The binder covers a patch of loops and adjoining helices on a carboxymuconolactone decarboxylase family protein from Streptomycetaceae. This surface combines acidic side chains, an arginine-rich stretch and a largely hydrophobic C-terminal tail. Every structure and outcome here comes from computational prediction, and no binding has been measured.

Target sequence: MDPSRDMPVEAPVDTLTYHQGWDRFPELTDREKVALCVVADICRQTLGMPFESHGTMGLTHGVSGDALRELLIFQGDYAELQRHLYAGTPRLTVRERVFGSLTADVLHGELDGAFAVHVSRALAIGATPDDVRAVIRFSGLFGAAEAWHGLRAAEQLLPATPGIADPFVA

Starting nanobody (VHH): QLQLVESGGGLVQAGGSMRLSCAASGSIEDSWMGWHRQAPGKQRELVAAIRVDVTRYDDSVKGRFTISRDNTKNTVYLQMNSLKVEDTAVYYCARKDYGYYEVTNYWGQGTQVTVSS

Folding the sequences together gives this model.
Amino acid sequence: MDPSRDMPVEAPVDTLTYHQGWDRFPELTDREKVALCVVADICRQTLGMPFESHGTMGLTHGVSGDALRELLIFQGDYAELQRHLYAGTPRLTVRERVFGSLTADVLHGELDGAFAVHVSRALAIGATPDDVRAVIRFSGLFGAAEAWHGLRAAEQLLPATPGIADPFVA
Amino acid sequence: QLQLVESGGGLVQAGGSMRLSCAASGSIEDSWMGWHRQAPGKQRELVAAIRVDVTRYDDSVKGRFTISRDNTKNTVYLQMNSLKVEDTAVYYCARKDYGYYEVTNYWGQGTQVTVSS
Repeated sequence: MDPSRDMPVEAPVDTLTYHQGWDRFPELTDREKVALCVVADICRQTLGMPFESHGTMGLTHGVSGDALRELLIFQGDYAELQRHLYAGTPRLTVRERVFGSLTADVLHGELDGAFAVHVSRALAIGATPDDVRAVIRFSGLFGAAEAWHGLRAAEQLLPATPGIADPFVA
Repeated sequence: QLQLVESGGGLVQAGGSMRLSCAASGSIEDSWMGWHRQAPGKQRELVAAIRVDVTRYDDSVKGRFTISRDNTKNTVYLQMNSLKVEDTAVYYCARKDYGYYEVTNYWGQGTQVTVSS
């Protein structure tokens, strides 16, 4: 994406916020971004046209109808989600489910309880600290204040050392 | 059964260049792909990794080595420039998949890179 093309003088509001935000998260695949958008729609109760638009984008990026239904079942109850997914055939990757839990925590402001466990789980499956920051920043497209608080909480949990974690050691 | 096949290793003079390839038997589009190396008597260490549009490099190779991928060929490459004797090692291709049930690491058999002074 060309920054000069992506920042037109008179861009519509949804074009400015959505399009500019989408490409600024190279840590995430398009499929992962759509999954997180659907989680955010559930958290915000925007289940009309925004949800339908994200569902359509999901189908285009390989998020099946069954995977979208799986996200609807997941409403921030991580233990219930784990029981459901382990009993059946999951349609979301481990990374998508773990990142969905982080998005739900951030947008609900649930930063004192299971959030630390969810951050630890993300690192354990090989997500890097920058991946975790990217998920929280991406949530900011749906709740800037919540993302700001989420980043502050995450920095208390993430390794202080800059530099790359080895994604193959987990 | 997933397979990773490294190629491109061999003998090269210090200051020279070499390109390693790792062909996977399946799609690499959503995977972490990377290279580790192990010199005699040393532990295996990360050299470079790539996923989506993110690349990671060990500090000792930054600016000299470049990791890249071709999703249509399911192949990852390591371009190694300005090679030093210290780069002598067996180089292993690695792949990490985020599956529906588990996270799985795969390793190649390795290819020898020898840098002579």

Numbering is sequential along each chain, with no antibody scheme, and residues belong to the binder unless marked as the target's. Initially, CDR2 meets target P26 to T29, CDR3 follows target P90 to R97, and framework and CDR residues together surround target D166, P167 and F168 in the tail.

Q: Trial 1 combines W32L, V52T, A94Q and V103Q. W32 lies against target P167 and F168, V52 against target L28 and T29, A94 against target F168, and V103 against target V94 and I125. How does this compare with the start?

A: It ranks far lower, and the binder cannot be placed reliably. Shrinking one nonpolar side chain and making three others polar probably costs packing, though no substitution can be singled out.

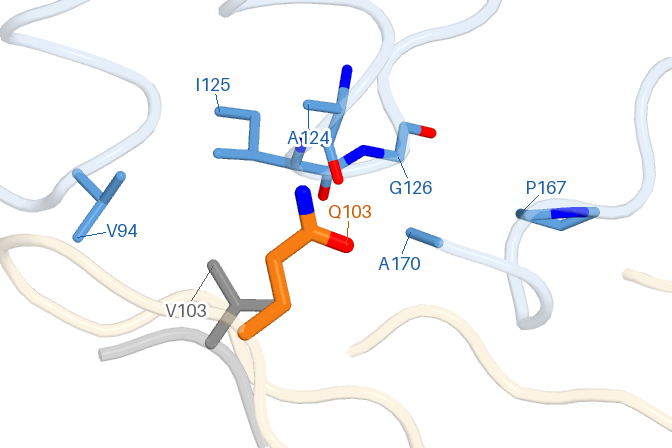
V103Q overlaid on the earlier pose near target V94 and I125, with the old side chain gray, the new one orange and target residues blue. In every panel, a dashed line is a polar contact in that particular model; the description keeps to bonds found in a majority of the models.

Q: Trial 2 makes D53S and V54Y in CDR2. Both old residues touch target P26, and V54 also meets target E27. What happens?

A: Predicted binding is stronger, and this becomes the working design. S53 only grazes target P26, while Y54 rests against target E27 and D130 and hydrogen-bonds to the latter. R56 loses its hydrogen bond to target T128. Tyrosine's reach may help, as may removing a negative charge near acidic residues.

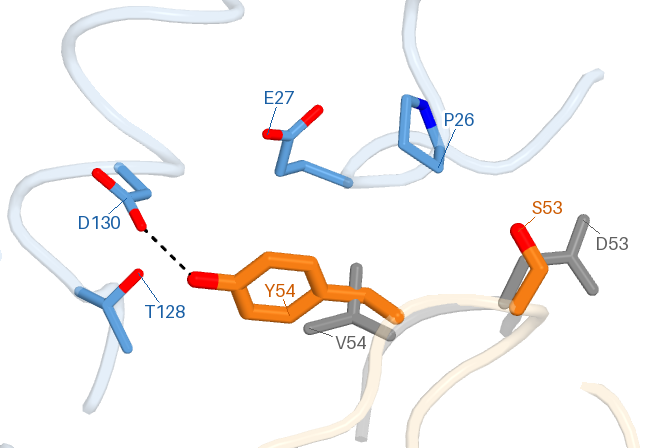
D53S and V54Y beside target P26, E27 and D130.

Q: Trial 3 brings M33N, S53D, K96V and V103D. M33 skims target F168, and S53 target P26. K96 contacts target P167 and F168, hydrogen-bonding to the proline's backbone, while V103 covers target V94 and I125. How does it fare?

A: It comes out far behind in the prediction, with no dependable arrangement. Valine cannot form lysine's side-chain hydrogen bond, and aspartate probably suits a hydrophobic patch poorly.

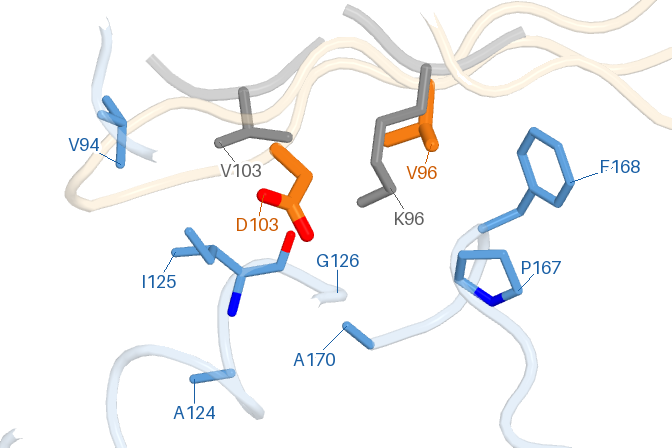
K96V and V103D overlaid on the earlier pose near target V94, I125, P167 and F168.

Q: Trial 4 pairs Y54N with R95Y. Y54 engages target E27 and D130, while the binder's R95, in CDR3, hardly reaches target F168. What is the effect?

A: The modelled interface deteriorates. N54 loses the hydrogen bond to target D130 and keeps only faint contacts, Y95 stays peripheral, and Y98 loses a hydrogen bond to the backbone of target I125. Asparagine's shorter reach is a plausible cause.

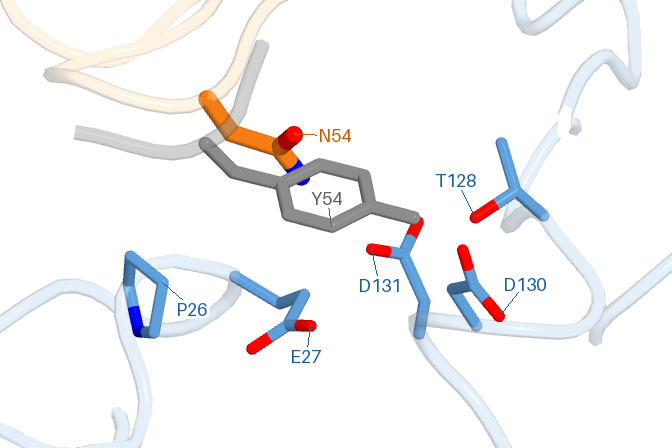
Y54N near target P26, E27, D130 and D131.

Q: Trial 5 makes only K96I, in CDR3. How does isoleucine compare with the lysine against target P167 and F168?

A: Predicted binding is much weaker, and the binder's position becomes uncertain. A branched, nonpolar side chain probably cannot reproduce lysine's flexible reach or its hydrogen bond to the tail.

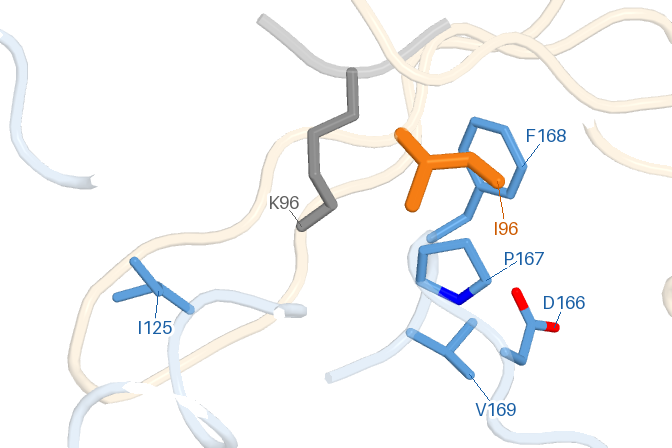
K96I overlaid on the earlier pose near target P167 and F168.

Q: Trial 6 combines D30R, Y54F, R56K and Y98S. D30 brushes target T29, Y54 bonds to target D130, R56 lies along target I164 and A165, and Y98 leans on target R95 and I125. Where does it rank?

A: It ranks far lower, without a trustworthy structure for the complex. Losing the hydroxyl at 54 or the ring at 98 could contribute, but the effects cannot be separated.

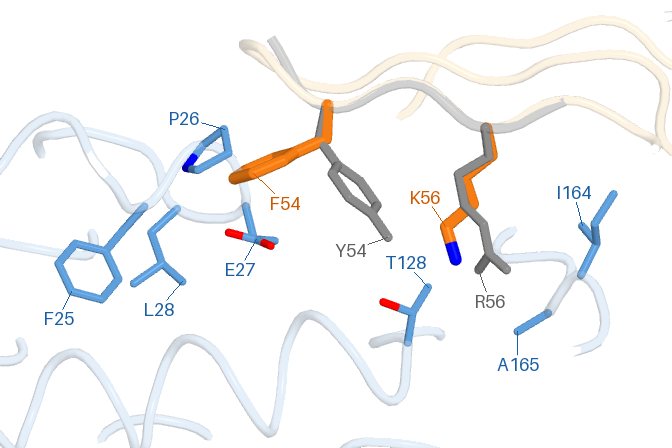
Y54F and R56K overlaid on the earlier pose near target E27, T128 and I164.

Q: Trial 7 joins A94Y and Y101H in CDR3, where A94 touches target F168 and Y101 touches target P90. What follows?

A: The pair is computed to be strongly unfavorable, leaving the contacts unresolved. Tyrosine may crowd target F168, though the histidine could also matter.

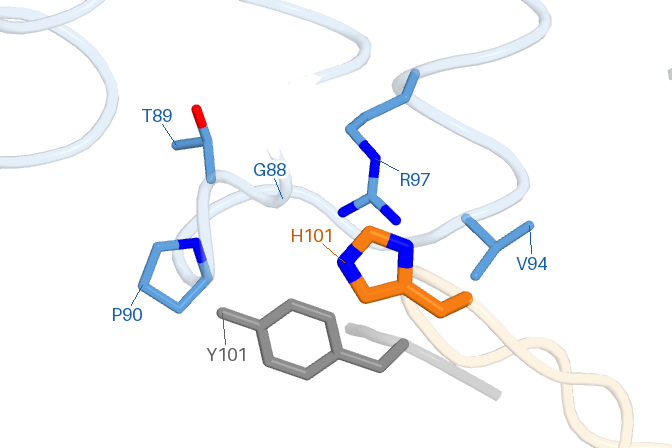
Y101H overlaid on the earlier pose near target P90, V94 and R97.

Q: Trial 8 makes G99D, at a CDR3 glycine whose backbone hydrogen-bonds to that of target V94. What does adding a side chain do?

A: The variant comes out behind in the prediction. The backbone bond survives, and Y54 shifts its packing from target D130 to target P26. These contacts do not clearly explain the result, but the loop may prefer glycine's conformational freedom.

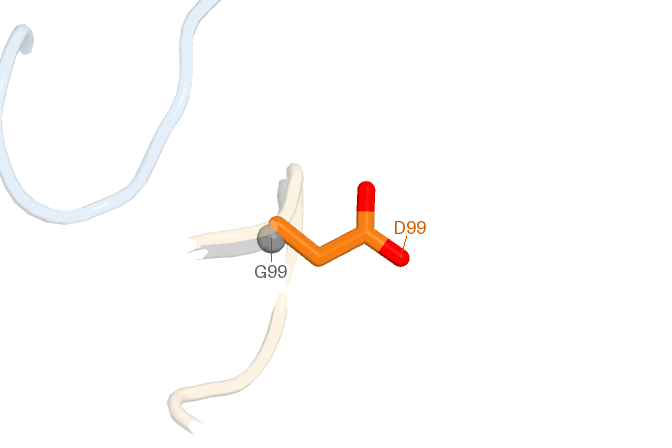
G99D, with no target residue close enough to draw.

Q: Trial 9 makes K96R, exchanging one positive side chain for another beside target P167 and F168. What is the outcome?

A: The modelled interface deteriorates sharply, and no reliable binding geometry emerges. Charge alone seems insufficient. Since isoleucine is also disfavored, lysine's slender shape and compact tip probably matter.

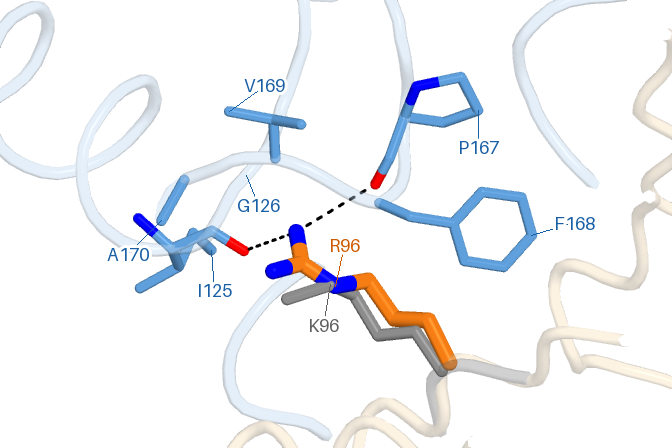
K96R near target I125, P167 and F168.

Q: Trial 10 couples K96R with V103D, changing residues that touch the target's tail and target V94 and I125, respectively. How do the substitutions fare together?

A: Predicted binding is far weaker than for the working design, and placement is uncertain. K96R alone has a large effect, so this says little about V103D.

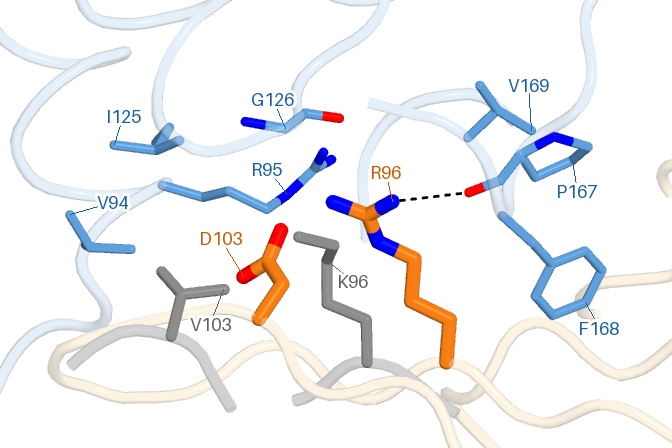
K96R and V103D near target V94, I125, P167 and F168.

Q: Trial 11 makes A94F alone. What happens when an aromatic ring replaces the methyl group against target F168?

A: The design ranks far lower and has no well-defined position on the target. Together with the glutamine and tyrosine variants, this suggests that position 94 has little spare room.

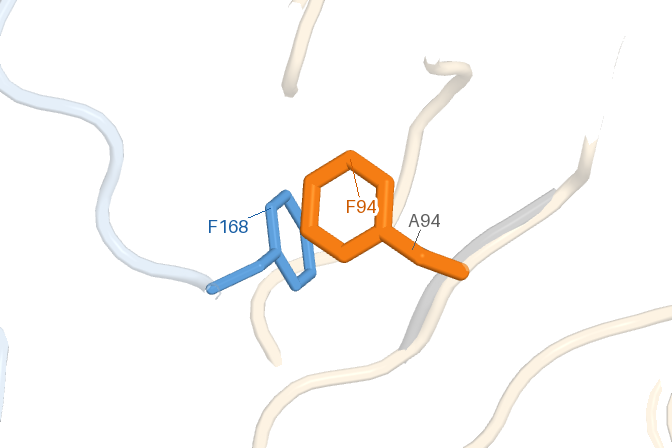
A94F overlaid on the earlier pose beside target F168.

Q: Trial 12 combines R56M, Y57F, Y98F and Y101D. R56 contacts target I164 and A165, and Y57 grazes target I164. Y98 meets target R95 and bonds to the backbone of target I125, while Y101 rests on target P90. What is the net effect?

A: The variant comes out ahead in the prediction and becomes the working design. M56 nestles against target I164 and P167, and F57 remains marginal. F98 lacks the hydrogen bond but touches target V94, R95, I125 and G126, while D101 just reaches target V94 and R97. Methionine may suit the nonpolar tail, and aspartate the nearby target arginines, but neither is tested alone.

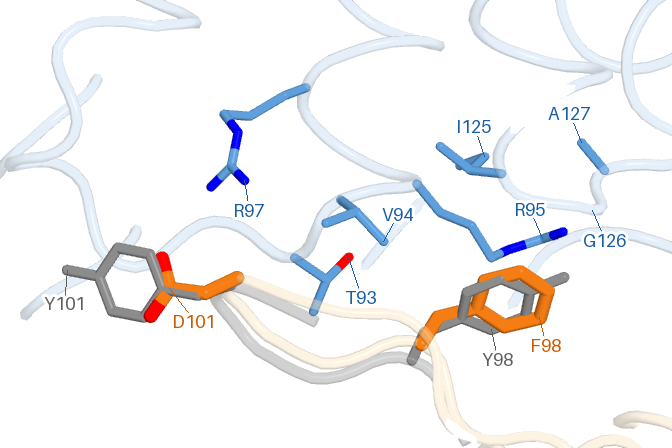
Y98F and Y101D near target V94, R95, R97 and I125.

Q: Trial 13 makes V52F, D58K, D101N and E102H. V52 sits against target L28 and T29. The others make glancing contacts: D58 with target I164, D101 with target V94 and R97, and E102 with target V94. How does it compare?

A: The set is computed to be highly unfavorable, with no reliable contacts to inspect. Phenylalanine may be too bulky at 52, and the shift toward positive charge may suit the target's arginines poorly.

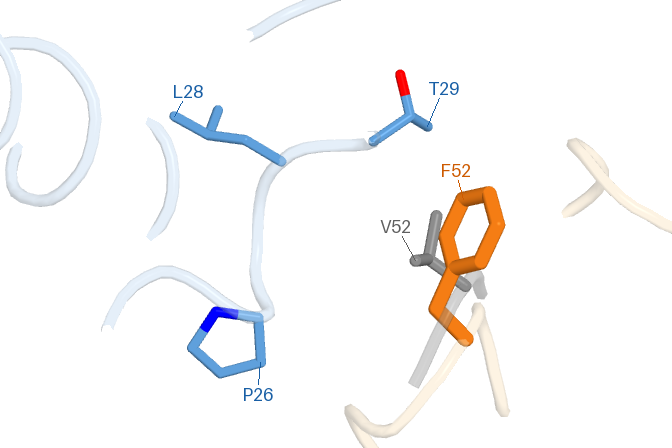
V52F beside target P26, L28 and T29.

Q: Trial 14 makes F98Y, returning the hydroxyl to a ring that touches target V94, R95, I125 and G126. What changes?

A: The modelled interface improves, and the substitution joins the working design. Y98 again hydrogen-bonds to the backbone of target I125, V103 regains target V94, and W32 reaches target T128. The hydroxyl probably anchors the ring, which suggests that trial 12 advances despite Y98F.

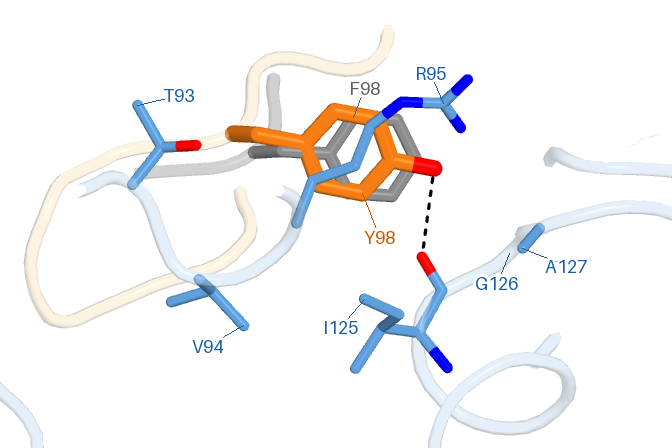
F98Y near target R95, I125 and G126.

Q: Trial 15 combines M33L, F57L, E102I and N105F. All four old residues make only light contact: M33 and N105 with target F168, F57 with target I164, and E102 with target V94. What results?

A: Predicted binding is much weaker. F105 now presses on target F168 and A49 on target P167, but V52 loses target L28, Y100 loses target T93, and V103 loses target V94. Extra packing at the tail may come at the expense of the loops' fit elsewhere.

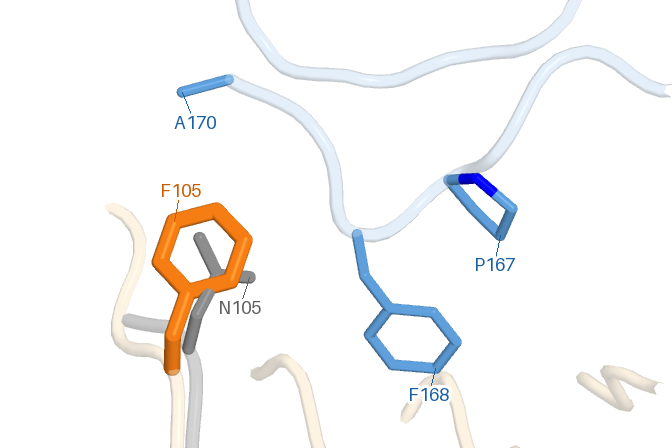
N105F near target P167, F168 and A170.

The highest-ranked variant is that of trial 14, carrying D53S, V54Y, R56M, Y57F and Y101D. It ranks far higher than the start, and its interface is predicted with moderate confidence.

Final sequence: QLQLVESGGGLVQAGGSMRLSCAASGSIEDSWMGWHRQAPGKQRELVAAIRVSYTMFDDSVKGRFTISRDNTKNTVYLQMNSLKVEDTAVYYCARKDYGYDEVTNYWGQGTQVTVSS

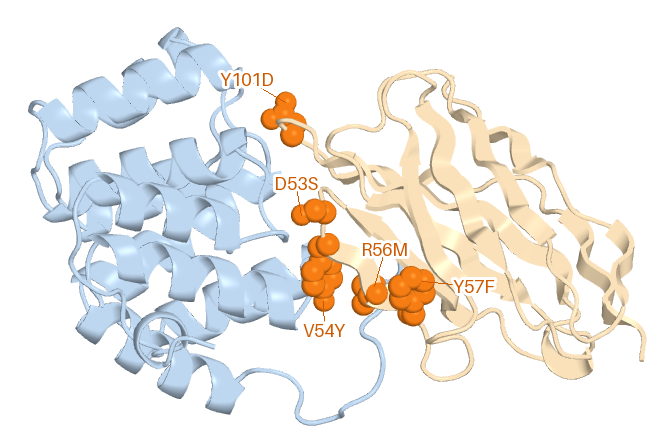
The final complex, with the target pale blue, the binder pale orange and side chains that differ from the start as orange spheres.

The predictions favor a binder that surrounds target F168 with W32, H36, L46, A94, K96 and W107, with H36 also hydrogen-bonding to target D166. Single substitutions support a small residue at 94, lysine at 96, tyrosine at 98 for its bond to the backbone of target I125, and glycine at 99. Nearby, Y100 covers target P90 to T93, and nonpolar V103 meets target V94 and I125.

In CDR2, where the evidence comes from combined substitutions, the favored pattern is a compact valine at 52, a tyrosine at 54 that reaches target D130, and a flexible, nonpolar methionine at 56. R51 forms a salt bridge with target E32 but is never varied.

The predictions argue against bulk at 94, aspartate at 99 and even a conservative replacement of K96. They also caution against sets of substitutions that add packing in one place while loosening it elsewhere.